# Designing a nanobody against RNA polymerase subunit alpha

The target was DNA-directed RNA polymerase subunit alpha from Planctomycetota, possibly a single domain of it.

Target sequence: MARTRIPLDQQWVAEQKKTRMLASAVAELELDVRTVNGLEEAGVLYVSELIELTRAELDRIPNFGSKSVERIIQVLGEHGLALRSSWSSPAR

Starting nanobody (both chains numbered sequentially): QVQLVESGGGLVQAGDSLRLSCAASGRLFDVFPYGWFRQALGKEREFVAVISSDGGETYYTDSVKGRFTISRDNAKNTVYLQMNSLKPEDTAVYYCARLYKRDLSGYSDPSSYSYWGQGTQVTVSS

Folding the sequences together gives this model.
Amino acid sequence: MARTRIPLDQQWVAEQKKTRMLASAVAELELDVRTVNGLEEAGVLYVSELIELTRAELDRIPNFGSKSVERIIQVLGEHGLALRSSWSSPAR
Amino acid sequence: QVQLVESGGGLVQAGDSLRLSCAASGRLFDVFPYGWFRQALGKEREFVAVISSDGGETYYTDSVKGRFTISRDNAKNTVYLQMNSLKPEDTAVYYCARLYKRDLSGYSDPSSYSYWGQGTQVTVSS
């Protein structure tokens, strides 16, 4: 496994920005207040939690406008992030 | 807005059983794993048990294995901790918490949890 101690390249900078975004609150995304409030009420405070959801799970959140889910997907994409495409629990 | 409310604590004798409950608000309870931590007076918060989102995977700290059972009821948005054969060393405030990842990586580290309840006191007298 390669490890960069003090990296200055473009890949390292992009990874640091993604890490900071994942640690950010969803309120820091460019989303309207209704969308942010809906996420927070459903128990999604951080971007790292938001990306754990599938589209179908996101659709379960009440009071979203018809454009809210698409806006979330768009904003995540602008940061190189995406919702999960599917989820199934690992077998034990 | 997400609230975790623990209940079921109390004062009991060594050898007794208690069942703790953690009621969670919100529509995404079934998506995330939950755990129990405890904090004795003057000590750091320590991991007790964790359960995966579907209930199929559980882990326990060594000192409670065979005595404690974590479970969940996704229809009731509730996590349980059945505590049998209680010992004075189990005396602590018990906290329910939710992981912010769907897998169980880092489950024993409090920093892996984004939501915490206010706790319920369990006191076990000898």

None of these binders was made or tested; all structures and binding effects are predictions.

## The CDR loops and the target's acidic surface

With Gly26 to Trp in CDR1 and Arg102 to Tyr in CDR3, predicted affinity held roughly steady. Gly26 had only grazed target Glu41, whereas Trp lay against Ala42 and Gly43. Tyr102 still contacted target Glu52 and Arg84 but gave up Trp87 and the salt bridge to Glu57. A gain may have offset a loss, or neither mattered much. The start remained the running best.

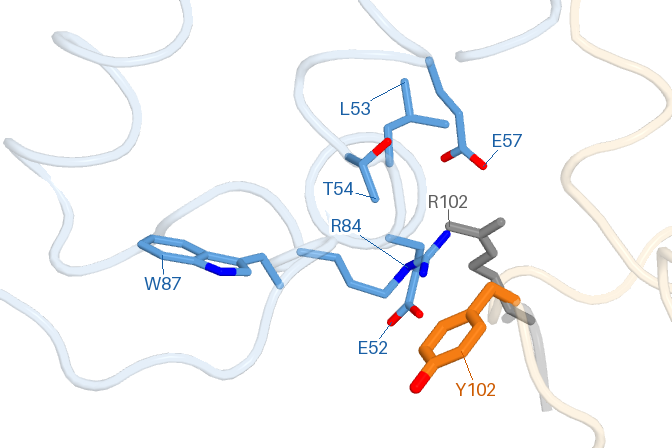
Arg102 to Tyr near target Glu52, Glu57, Arg84 and Trp87, with the old side chain gray, the new one orange and target residues blue. The close-ups each come from a single predicted structure, whose polar contacts are dashed; the text counts only contacts that most of the models share.

The mutant with Arg27 to Thr in CDR1 and Tyr100 to Asn in CDR3 had a tighter predicted grip and became the running best. Thr27 kept arginine's backbone hydrogen bond to target Arg60 and its contact with Pro62. Asn100 only brushed target Glu49 and Glu52, where Tyr had rested on Ser48 and Glu49. Removing a positive charge near Arg60 may have helped, but no new contact explained the gain.

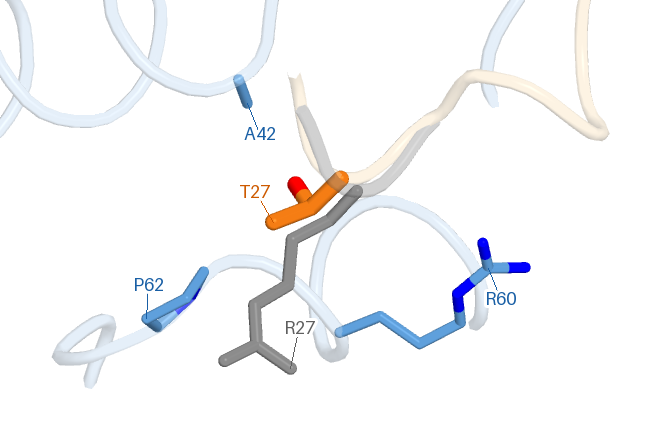
Arg27 to Thr beside target Ala42, Arg60 and Pro62.

For predicted binding, Val31 to Arg in CDR1 was severely detrimental. Valine had sat against target Glu57, and the mutant could not be placed reliably on the target. Arginine might seem a natural partner for glutamate, but this spot probably suited a compact, nonpolar side chain.

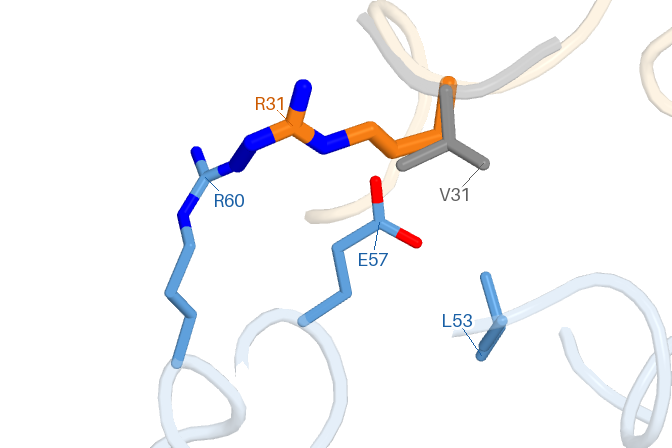
Val31 to Arg near target Leu53, Glu57 and Arg60.

Binder Glu57 to Tyr in CDR2, together with Arg102 to Leu, strongly disfavored modelled binding. The binder's glutamate had hardly reached target Pro90, while Arg102 had formed a salt bridge with the target's own Glu57. No trustworthy complex emerged, so the cause stayed unclear.

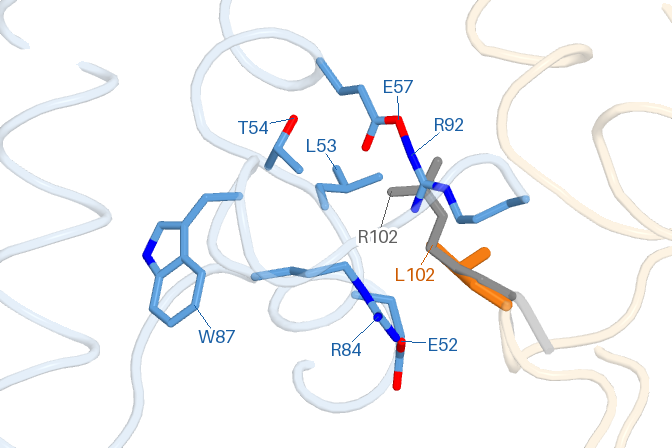
Arg102 to Leu near target Glu52, Glu57, Arg84 and Trp87.

Against the running best, a mutant with Val31 to Thr and, in CDR3, Arg98 to His was predicted to bind much more weakly. Its placement was uncertain too. Arg98 had supplied a salt bridge to target Glu49 and a hydrogen bond to the Gly43 backbone, which a shorter, mostly neutral histidine would struggle to replace. Threonine also made position 31 more polar, so either edit could have been responsible.

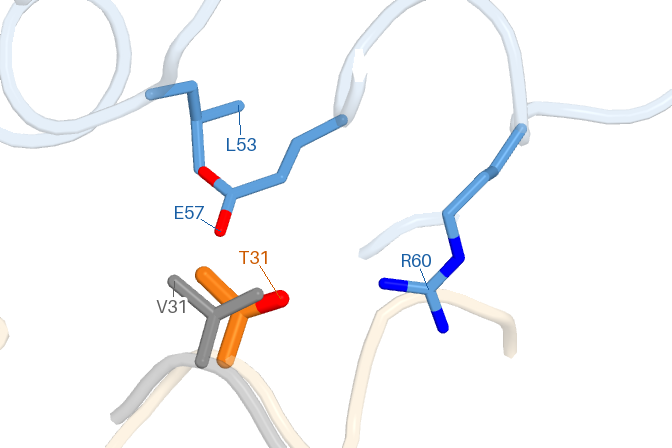
Val31 to Thr near target Leu53, Glu57 and Arg60.

## CDR1 and the surface from target Ala42 to Pro62

Gly26 to Tyr with Ser112 to Gly in CDR3 gave a better predicted binder, and both edits were carried forward. The tyrosine lay over target Ala42 and Gly43, a small-residue patch that glycine had left mostly uncovered. Position 112 made no lasting target contact either way. The ring was the likelier contributor, though the earlier Trp mutant had made similar contacts without a net gain.

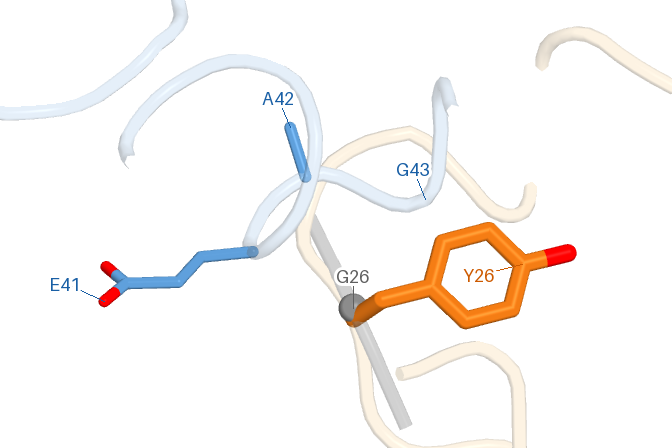
Gly26 to Tyr beside target Glu41, Ala42 and Gly43.

Under Val31 to Tyr plus Lys101 to Asn in CDR3, predicted affinity fell sharply. Val31 had been nestled against target Leu53 and Glu57, while Lys101 only skimmed Glu52. The model found no convincing arrangement for the mutant.

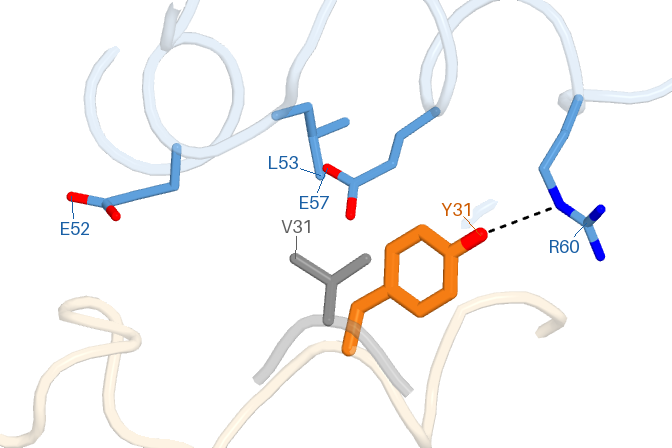
Val31 to Tyr near target Glu52, Leu53, Glu57 and Arg60.

With Val31 to Tyr alone, the computed grip was far looser than the running best's, so the Lys101 edit was not needed for such a drop. Tyrosine still touched target Leu53 and Glu57 and even added a hydrogen bond to Arg60. Meanwhile binder Arg102 lost its backbone hydrogen bond to target Glu52 and shifted from Arg84 toward Trp87. The ring's bulk may have disturbed the fit.

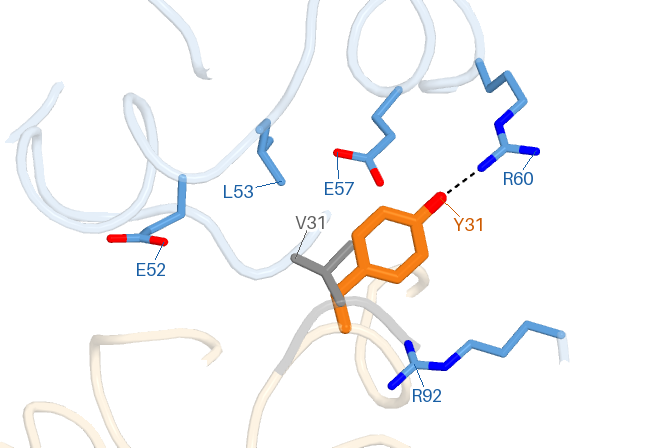
Val31 to Tyr among target Glu52, Leu53, Glu57 and Arg60.

Combining Tyr26 to Leu with Phe32 to Met in CDR1 was highly detrimental to predicted binding. Leucine scarcely reached target Ala42 and Gly43, and methionine lost phenylalanine's contacts with Glu49 and Glu52. Binder Val2, Leu28 and Val31 also lost contacts. Flat rings probably covered these surfaces better than aliphatic chains did.

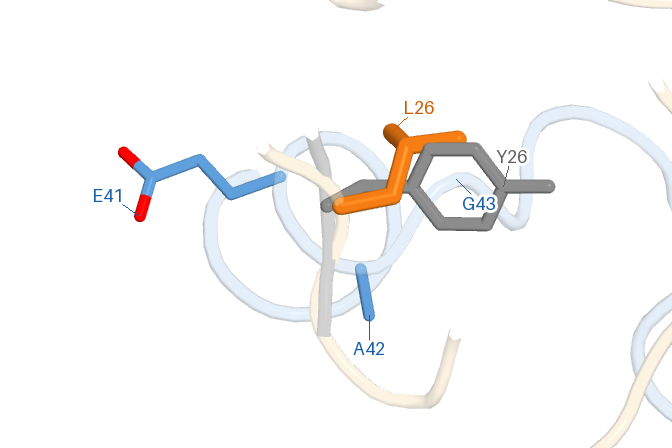
Tyr26 to Leu beside target Glu41, Ala42 and Gly43.

Thr27 to Glu disfavored binding in the model. Threonine had touched both target Ala42 and Pro62, but glutamate kept only Pro62. A longer side chain probably fitted less neatly, and its charge may have been unwelcome near target Glu41.

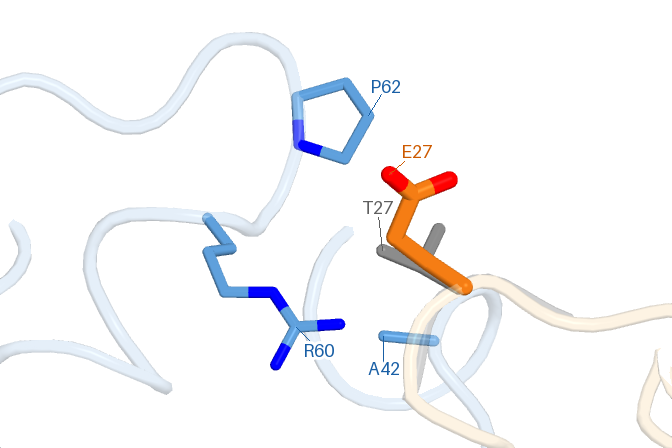
Thr27 to Glu beside target Ala42, Arg60 and Pro62.

## Binder side chains around target Glu49, Glu52 and Leu53

Compared with the running best, the mutant with Val31 to Gly and, in CDR3, Tyr115 to His was expected to bind far more weakly. Glycine lost valine's contacts with target Leu53 and Glu57. Histidine retained tyrosine's hydrogen bond to target Glu49 and contact with Leu45, trading Tyr46 for Gly43. That pointed to the gap at position 31, without isolating it.

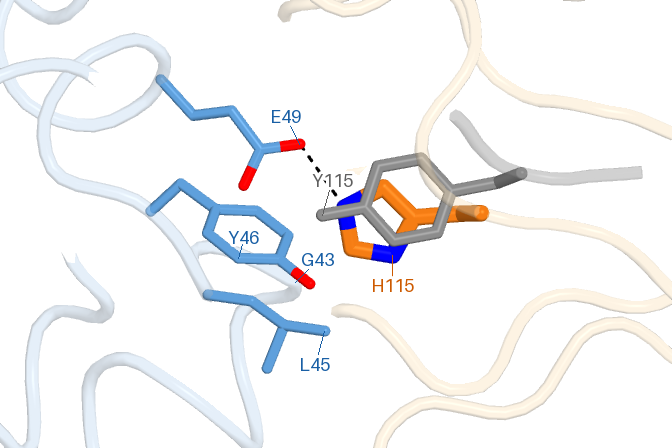
Tyr115 to His beside target Gly43, Leu45, Tyr46 and Glu49.

Phe32 to Trp made a better predicted binder and became the running best. Both rings lay against target Glu49 and Glu52, so no new partner accounted for the gain. The larger indole may have covered the glutamates' carbon chains more fully.

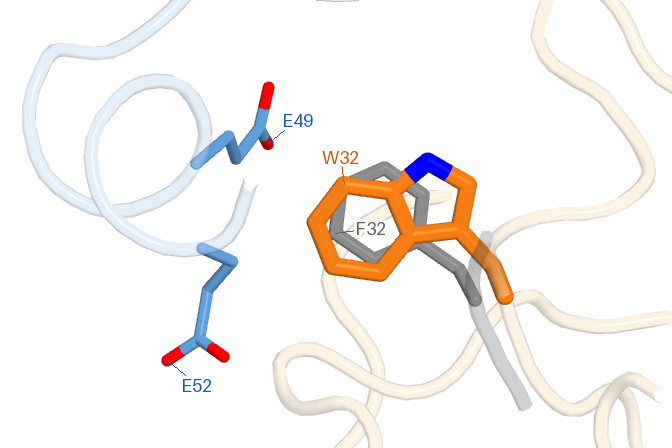
Phe32 to Trp against target Glu49 and Glu52.

With Arg102 to Phe and Asp103 to Phe in CDR3, modelled affinity was essentially unchanged, and neither edit was kept. Phe102 lost the salt bridge to target Glu57, but held a backbone hydrogen bond to Glu52 and leaned on Arg84 without arginine's charge repulsion. Asp103 had grazed target Trp87, and its replacement found no stable partner.

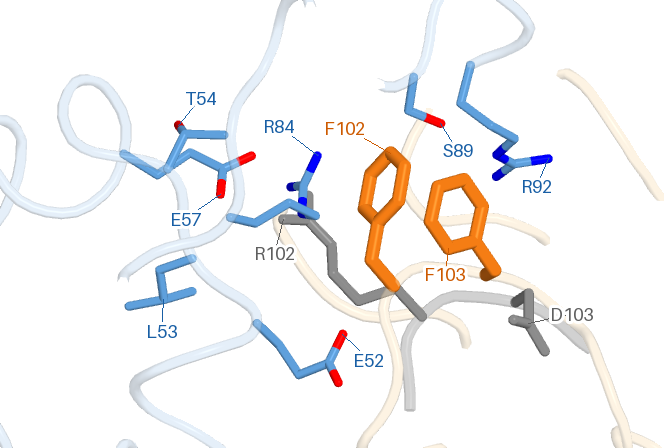
Arg102 to Phe and Asp103 to Phe near target Glu52, Glu57, Arg84 and Ser89.

## The CDR2 edge, CDR3 and CDR1

The predicted grip of the Asp54 to Ser mutant was no tighter or looser than before, so the running best stood. This CDR2 aspartate had only skimmed target Ser89, and serine did the same with Ala91. So peripheral a residue probably had little to lose.

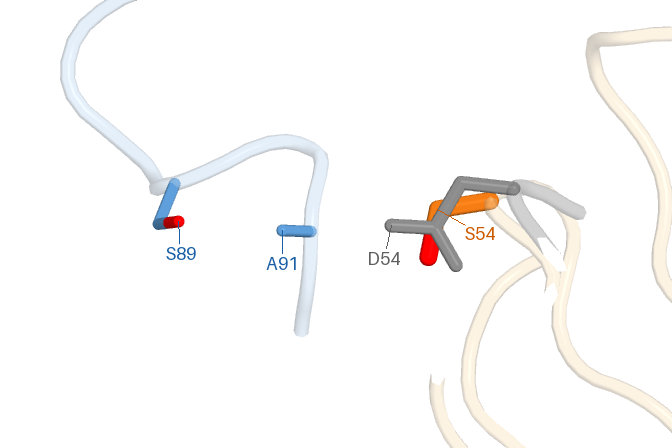
Asp54 to Ser near target Ser89 and Ala91.

Ser53 to Ala in CDR2, paired with Tyr115 to Thr, was detrimental to predicted binding. Ser53 gave up only a faint contact with target Trp87. Thr115 lost both tyrosine's contact with target Tyr46 and its hydrogen bond to Glu49, probably because it was too short. Binder Ser114 picked up a bond to Glu49, apparently without making up the difference.

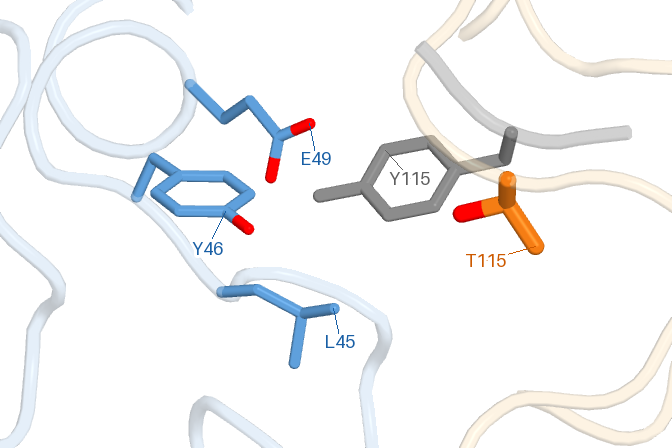
Tyr115 to Thr near target Leu45, Tyr46 and Glu49.

Tyr26 to Gly with Thr27 to Arg, both reversions to the start, disfavored computed binding. Glycine uncovered target Ala42 and Gly43. Arginine kept Pro62 but lost threonine's Ala42 contact and backbone hydrogen bond to Glu41. This supported the value of Tyr26 and Thr27 as a pair.

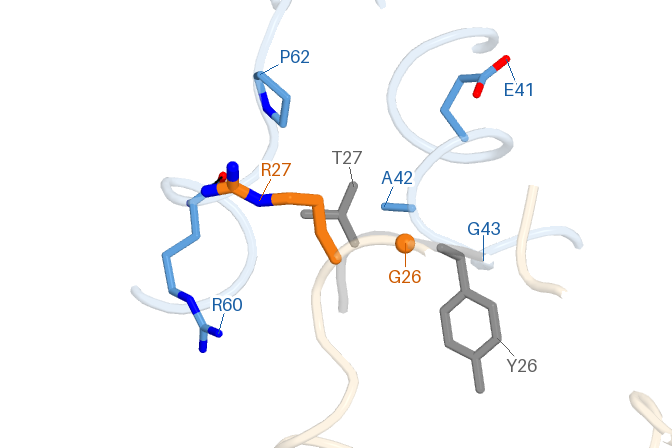
Tyr26 to Gly and Thr27 to Arg near target Glu41, Ala42, Gly43 and Pro62.

The Arg102 to Gly mutant and the running best were predicted to bind about equally, and arginine stayed. The salt bridge to target Glu57 and the Trp87 contact vanished, while a backbone hydrogen bond to Glu52 remained. The side chain seemed dispensable, perhaps because repulsion from target Arg84 offset its salt bridge. That cast suspicion on binder Glu57 to Tyr in the earlier Leu102 mutant, though leucine was never tried alone.

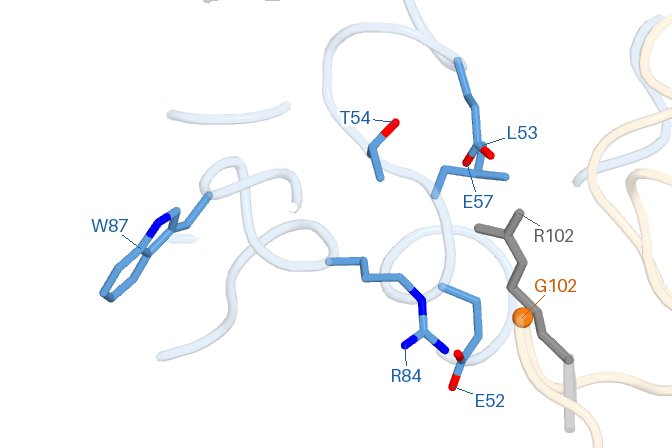
Arg102 to Gly near target Glu52, Glu57, Arg84 and Trp87.

Tyr26 to His with Leu28 to Trp in CDR1 gave a far worse predicted binder than the running best. Histidine lost the contacts with target Ala42 and Gly43. Leu28 had sat among target Ala42, Leu53, Arg60 and Ile61, with a backbone hydrogen bond to Ala42. Tryptophan newly reached Val44 and Leu58 but lost that bond, and binder Val31 came away from target Leu53 and Glu57. An oversized ring may have levered the loop out of place.

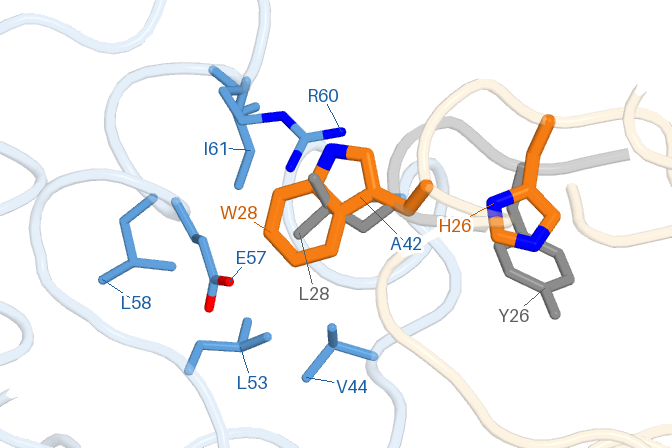
Leu28 to Trp and Tyr26 to His, with target Ala42, Val44, Leu53, Leu58 and Ile61.

## What the target wants from a binder

The best design overall carried Gly26 to Tyr, Arg27 to Thr, Phe32 to Trp, Tyr100 to Asn and Ser112 to Gly. It was predicted to bind far better than the start, with moderate confidence in the modelled interface.

Final sequence: QVQLVESGGGLVQAGDSLRLSCAASYTLFDVWPYGWFRQALGKEREFVAVISSDGGETYYTDSVKGRFTISRDNAKNTVYLQMNSLKPEDTAVYYCARLNKRDLSGYSDPSGYSYWGQGTQVTVSS

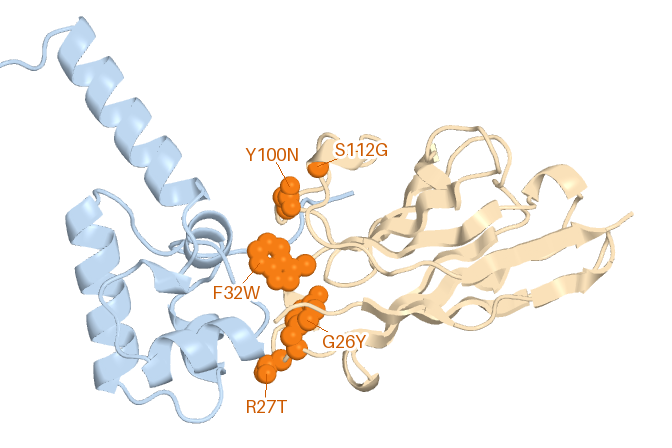
The final complex, with the target pale blue, the binder pale orange and side chains that differ from the start as orange spheres.

The predictions favored an interface carried largely by CDR1: Tyr26 over target Ala42 and Gly43, a small uncharged Thr27 by Pro62, and a broad Trp32 ring on Glu49 and Glu52. Around target Leu53 they favored the moderately sized, nonpolar Leu28 and Val31. They also favored keeping binder Arg98 and Tyr115 as partners for target Glu49, although both were edited only in pairs. Binder Asp30 kept its salt bridge to target Arg60 but was never varied.

The predictions argued against replacing Val31, since every mutant that did so fared far worse, and against a long charged residue at 27, extra bulk at 28, or losing the rings at 26, 32 and 115. Positions 54 and 102 looked more forgiving, and extra contacts alone did not guarantee better predicted binding.